Side-chain swaps in a minibinder against D,D-heptose 1,7-bisphosphate phosphatase

A surface that mixes greasy side chains with charges and exposed backbone is awkward to bind, because a partner must cover the nonpolar parts without stranding polar groups away from water. A site formed by helices and loops on D,D-heptose 1,7-bisphosphate phosphatase from Bacillales posed this problem for a 70-residue minibinder. All structures here were computed, and every outcome reflects a score of the predicted interface, not a measurement.

Target sequence: MNVAFFDRDGTIIEDYEDHEWARVKKPVFMDGAIETLDHIQKQGYTVIIITNQYLINEGYISYEQYETINSSMLHVLKEHNISIQEVFYCPHRRDEGCRCIKPNVGMIEQALMNYPEIRLDHSFIVGDSKVDVDLATKLGIRGYGIRVTNEQPNVTLIDTISDLQFVINKNDK

Starting binder sequence: NREYDDIVRTAEDFLRNRGDSEEDFQQAKRIVVYIKIYIVEKATPEEREELSRLLAELLDYIADFRRRQQ

A model of the two together, with the target as the first chain:
């Protein structure tokens, strides 16, 4: 199993300021996100979402508000024949010292526990925040940063999520 | 390397003594996770070759366990 690990907010769906999230009732997909996820699946990748959701324990939203957005997103993706294997999230505050908040590896460890067949060295991470590309570098795997880089050799700077359609073409052979 | 030697010993001891319990299955998965993280973060080419062999045996055990639960 080769995995594309996607960030959610600012990558697949639109992001907002922390205090604005309580008013968000529906996911808004980023331009080109659905088409790109379809391309990634067709290249033989399983899609797993890994998302920092400090909004929950920092009190900006409830778990139920998070779950409403997440379920609505997954419903829309399913209607477009996009299969998300699993969504892993970290609800912890940024100052809690947890192991799961990116760039810590805890959500990757959870994915490996559930899917021991994951070929991590044949997998990649994509996101729009420095923590996403830093996680990729910590693991020594490919990282794709949407308008973000850590200047490490394993990280490719891209302009939009759609750019993945040109750099992720064949992961076999 | 003490960490590498500990991983190898842990994996070999598990494979020698493995049973059919749910705890054995969870332990096999924990060892797999540790090996995979070690391979991408730290392993030398020589260490990776040995660990890949142990990893294949652990993955076979996990697959066999899943078949028996069907």
């Amino acid at each position: 199993m080769n995995v594309a690990f996607f960030d959610r907010d600012g990558t697949i769906i639109e992001d907002y300021e922390d205090h604005e999230w309580a008013r968000v009732k529906k996911p808004v997909f980023m331009d080109g996100a659905i088409e790109t996820l379809d391309h990634i699946q067709k290249q033989g990748y399983t899609v797993i979402i890994i998302t920092n959701q400090y909004l929950i324990n920092e009190g900006y939203i409830s778990y139920e508000q998070y779950e409403t957005i997440n379920s609505s997103m997954l419903h829309v993706l399913k209607e477009h024949n996009i299969s998300i294997q699993e969504v892993f999230y970290c609800p912890h505050r940024r100052d809690e010292g947890c192991r799961c908040i990116k760039p810590n590896v805890g959500m990757i460890e959870q994915a490996l526990m559930n899917y021991p067949e994951i070929r991590l060295d044949h997998s990649f991470i994509v996101g729009d925040s420095k923590v996403d590309v830093d996680l990729a570098t910590k693991l020594g795997i490919r990282g794709y940063g949407i308008r973000v880089t850590n200047e490490q050799p394993n990280v490719t700077l891209i302009d939009t999520i759609s750019d993945l359609q040109f750099v992720i073409n064949k992961n076999d052979k | 390397n003490r960490e590498y030697d500990d991983i190898v010993r842990t994996a070999e001891d598990f494979l020698r003594n493995r049973g059919d319990s749910e705890e054995d299955f969870q332990q096999a998965k924990r060892i797999v996770v540790y090996i995979k993280i070690y391979i991408v973060e730290k392993a030398t080419p020589e260490e990776r070759e040995e660990l890949s062999r142990l990893l294949a045996e652990l993955l076979d055990y996990i697959a066999d366990f899943r078949r028996r639960q069907q």

In the starting model, the binder's second helix laid K29, R30, V33, K36, I37 and V40 across a patch that included target L112, M113, P116, L120 and L139. From the third helix, L59 and I62 touched target P116, while R48 and R66 formed salt bridges with target D121 and E117, respectively. Each mutant was compared with the working design, the best sequence up to that point.

The first mutant, L59F, was inferior by the score. Leucine in the third helix had rested against target P116, whereas the phenylalanine version could not be placed with confidence. A rigid ring may have fitted poorly beside the proline, but the uncertain structure left that a guess.

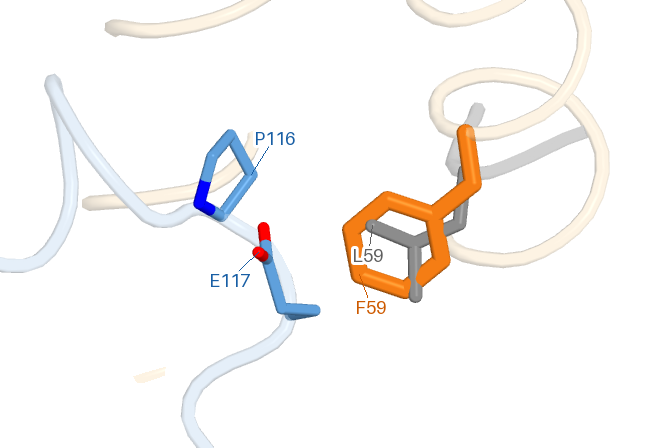
Binder swap L59F, with the old side chain in gray, the new one in orange and target P116 and E117 in blue. Dashes in these pictures mark polar contacts in a single prediction; a bond that most other predictions lack is treated as absent in the text.

V40I, in the second helix, was expected to be a much weaker binder. Valine had nestled against target L120, D121 and L139, and with isoleucine no reliable bound arrangement emerged. Both side chains are nonpolar, so the particular shape of isoleucine may have been the trouble. Valine stayed.

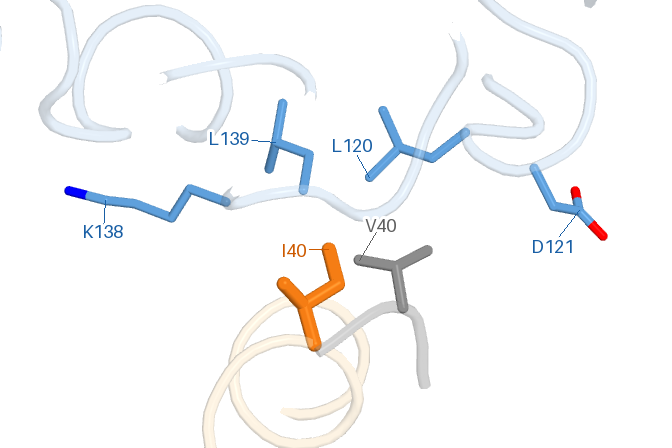
Binder swap V40I beside target L120, D121, K138 and L139.

One position along, E41T was superior by the score. Glutamate had only grazed target K138, while threonine settled against target L139. A small, neutral side chain probably suited the edge of this nonpolar patch better than a long acid that needs to stay hydrated. T41 entered the working design.

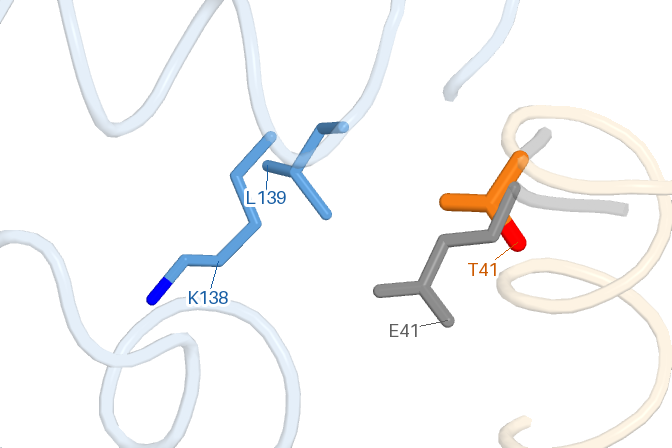
Binder swap E41T near target K138 and L139.

L55R was predicted to weaken binding greatly and was discarded. Neither leucine nor arginine at this third-helix position made a lasting contact with the target, so the contacts offered no explanation. One possibility is that the charge disturbed packing within the binder itself.

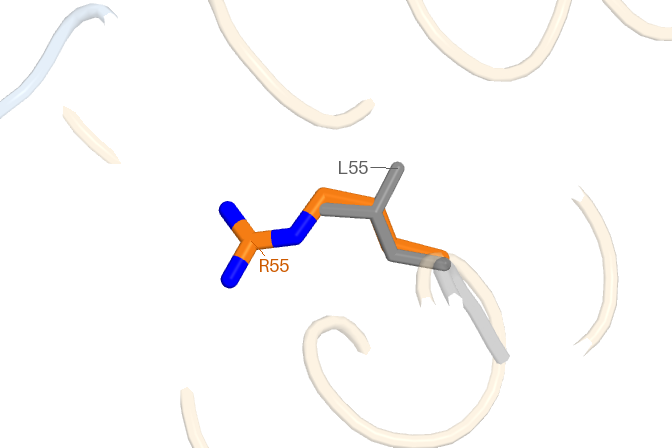
Binder swap L55R, with no target residue near enough to draw.

With K36N, the design was expected to be a much stronger binder. In the second helix, lysine had leaned on target L112 and hydrogen-bonded to the backbone of P116 and I118. Asparagine kept L112, added packing against L120 and bonded to the backbone of I118 and L120. Elsewhere, binder I39 reached target D121 and binder L59 reached target E117, while binder V33 left target E109. A shorter, uncharged side chain is plausibly easier to bury against this loop, and an amide can both donate and accept hydrogen bonds. N36 was carried forward alongside T41.

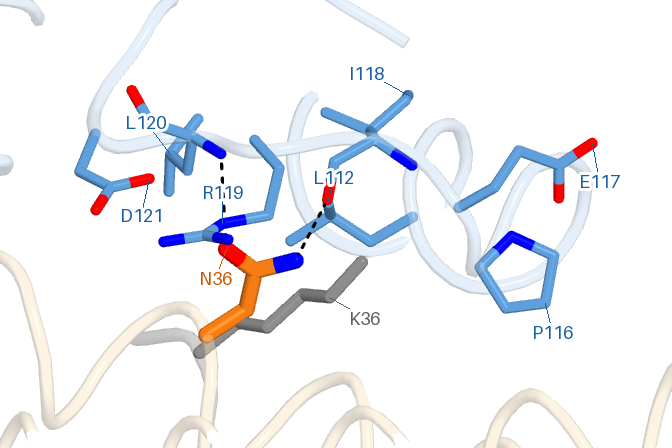
Binder swap K36N with target L112 and the stretch from P116 to D121.

G19P left the score about where it was. This residue lay in a binder loop and had no consistent contact with the target as either glycine or proline. The loop apparently tolerated a stiffer backbone without profiting from it, and glycine was retained.

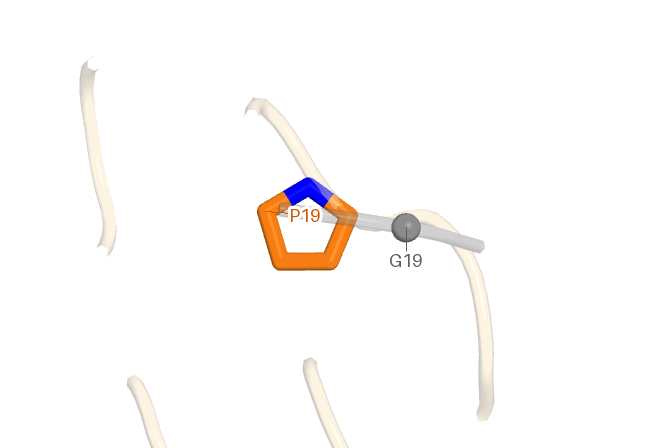
Binder swap G19P, with no target residue in drawing range.

The V40L mutant was roughly level with the working design by the score. Valine by now touched target L120, D121, L139 and I141, of which leucine kept only L120 and I141. Binder V33 regained target E109, but N36 lost both backbone hydrogen bonds and I37 left target L112. Nonpolar cover of L120 and I141 may have sufficed to sustain the interface. The swap was not adopted.

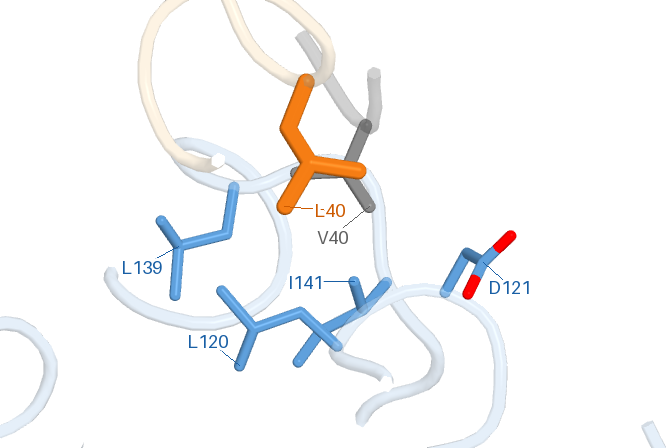
Binder swap V40L among target L120, D121, L139 and I141.

I39R was expected to be a weaker binder. Isoleucine in the second helix had lain against target D121, and arginine turned that contact into a salt bridge. Binder V33 picked up target E109, but the N36 backbone bonds disappeared, as did the contact of binder L59 with target E117. Since binder R48 had paired with D121 from the start, a second arginine may have added too little to repay the rearrangement. Isoleucine was kept.

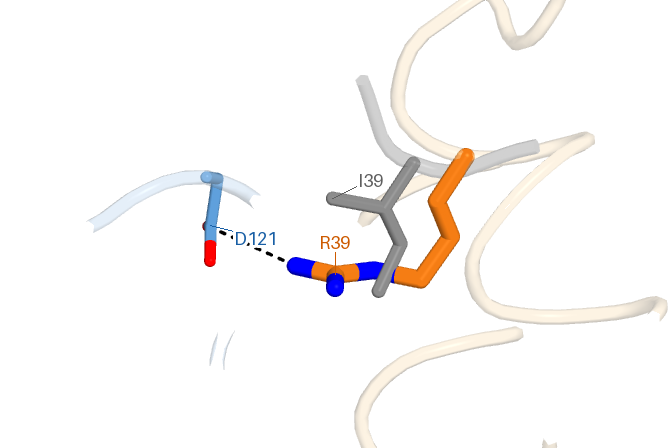
Binder swap I39R next to target D121.

K29S, earlier in the same helix, proved inferior by the score and was dropped. Lysine had spanned target M113 and P116, whereas serine reached only M113. The carbon chain of lysine can act as a nonpolar surface, and serine probably offered too little in its place.

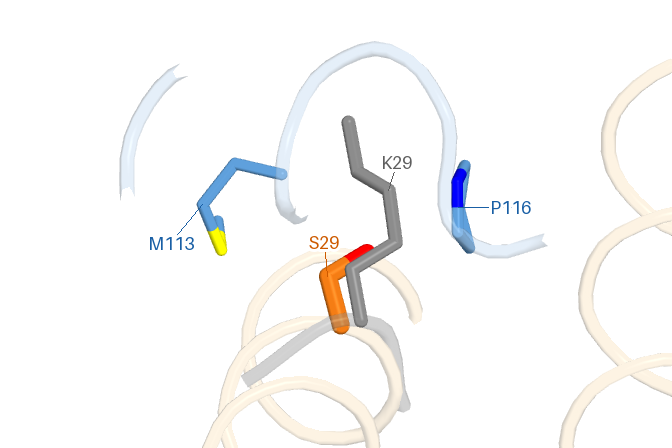
Binder swap K29S with target M113 and P116.

Q27E made no appreciable difference to the score. Although it sat in the second helix, neither glutamine nor glutamate engaged the target steadily, so the added charge presumably remained in water. The working design was unchanged.

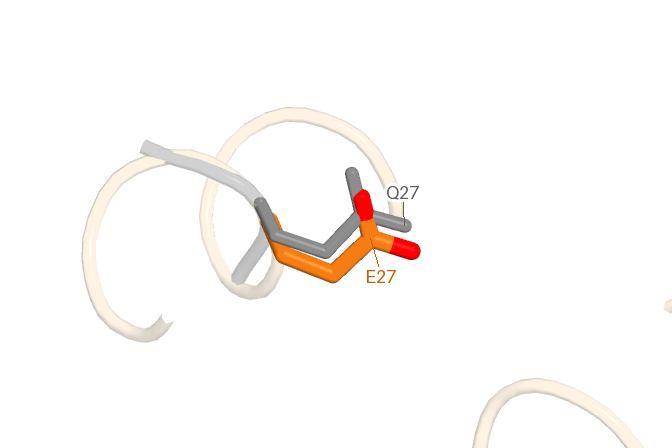
Binder swap Q27E, with no target residue close enough to show.

N36H was expected to bind about as well as the working design. Histidine still touched target L112, but gave up L120 and hydrogen-bonded to the backbone of P116 instead of I118 and L120. Binder V33 gained target E109, and binder I39 lost target D121. This suggested that a fairly compact, mostly neutral polar side chain mattered more than any particular hydrogen bond. Asparagine remained.

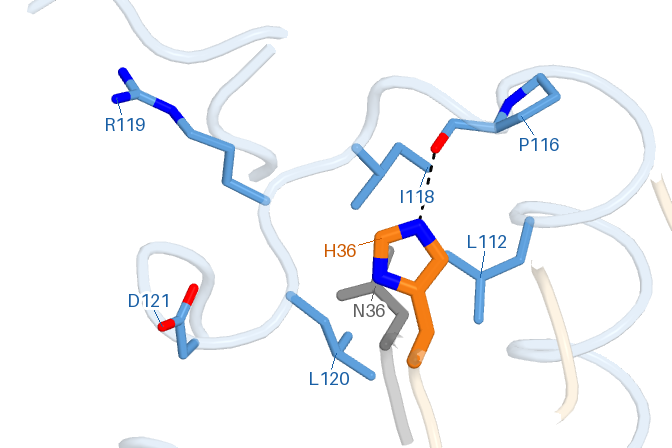
Binder swap N36H with target L112, P116, I118, R119, L120 and D121.

By the score, I37E was far inferior. Isoleucine in the second helix had packed against target L112, and the glutamate mutant yielded no trustworthy placement on the target. Its contacts were therefore unknown, though pressing a carboxylate against leucine would likely cost hydration and return little. The swap was rejected.

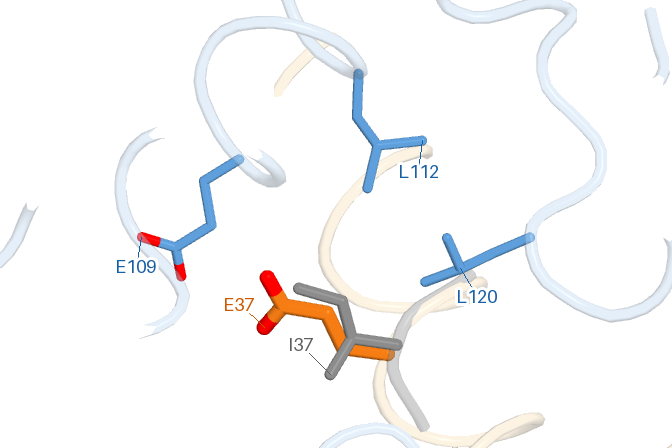
Binder swap I37E, laid onto the earlier design's pose, with target E109, L112 and L120.

K29T scored on a par with the working design. Like serine, threonine held target M113 and lost P116, but this time binder R66 came into contact with that proline. The extra methyl group of threonine, the help from R66, or both may have made up the difference. Lysine stayed in place.

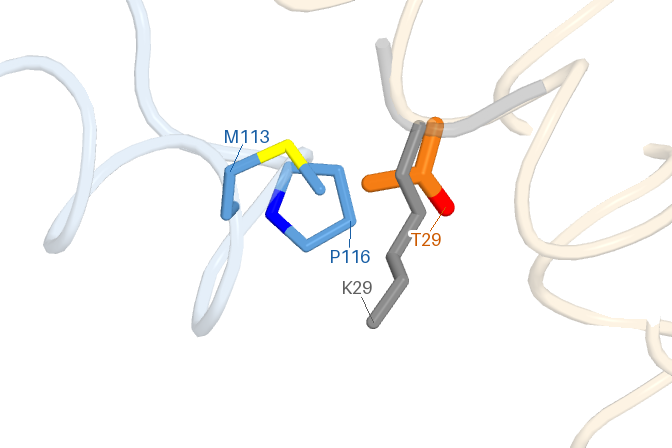
Binder swap K29T beside target M113 and P116.

The T41Y mutant was expected to be a far weaker binder. Threonine had touched only target L139, while tyrosine lay against both K138 and L139 and hydrogen-bonded to the K138 backbone. These added contacts did not explain the decline. The large ring may have been hard to accommodate at the edge of the site, and it was not kept.

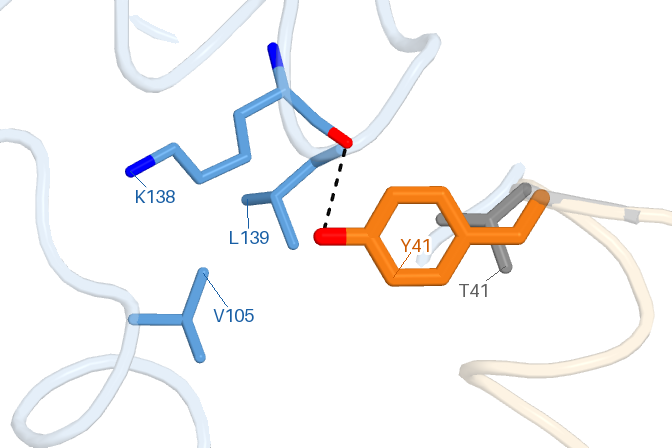
Binder swap T41Y with target V105, K138 and L139.

T41S was neither superior nor inferior by the score. Serine merely brushed target K138 and L139. Binder V33 gained target E109, while binder I39, V40 and L59 lost target D121, L139 and E117, respectively. Because firm contact with L139 was dispensable, being small and neutral seemed to be what counted at position 41. Threonine was retained.

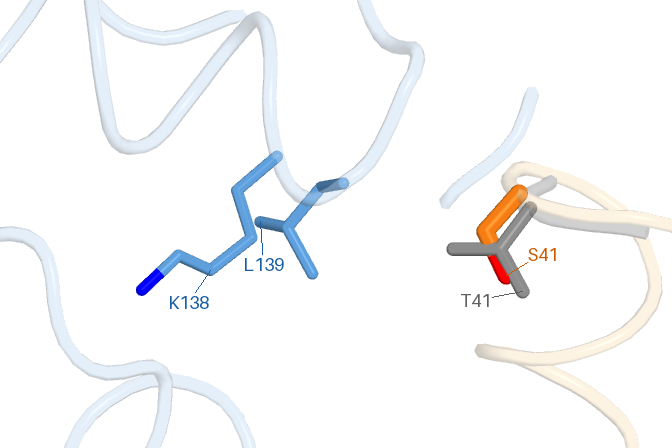
Binder swap T41S near target K138 and L139.

V40F was expected to be a stronger binder. Phenylalanine met the same target residues as valine, L120, D121, L139 and I141, and its broad, flat ring probably covered them more fully. Binder I37 shifted from target L112 to V105, binder V33 regained target E109, and binder R66 added target P116. The gain came despite the loss of both N36 backbone bonds, and F40 joined the working design.

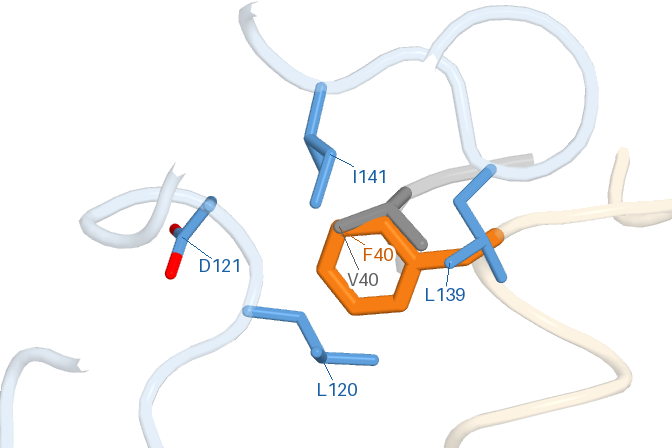
Binder swap V40F among target L120, D121, L139 and I141.

The best design overall combined E41T, K36N and V40F. It was far superior to the start by the score, and its interface was predicted with confidence.

Final binder sequence: NREYDDIVRTAEDFLRNRGDSEEDFQQAKRIVVYINIYIFTKATPEEREELSRLLAELLDYIADFRRRQQ

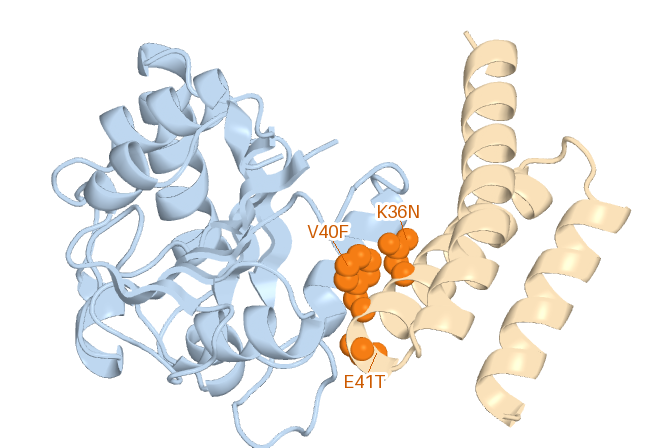
The whole final complex, with the target in pale blue, the binder in pale orange and the side chains changed by K36N, V40F and E41T as orange spheres.

For this target, the predictions favored a second helix with a nonpolar face: binder V33 over target L112 and M113, I37 by target V105 and E109, and phenylalanine at 40 against target L120, L139 and I141. Beside these, they favored a compact, neutral polar residue at binder position 36, such as asparagine or histidine, a small neutral one at 41, such as threonine or serine, and lysine or threonine at 29 against target M113. In the third helix, binder L59 and I62 covered target P116, while R48 and R66 paired with target D121 and E117, although of these only L59 was varied.

The predictions disfavored charge at binder positions 37, 39 and 55, as well as lysine at 36, glutamate at 41 and serine at 29. Bulk depended on shape and place: phenylalanine was preferred at 40, but isoleucine there, tyrosine at 41 and phenylalanine at 59 were all choices to avoid.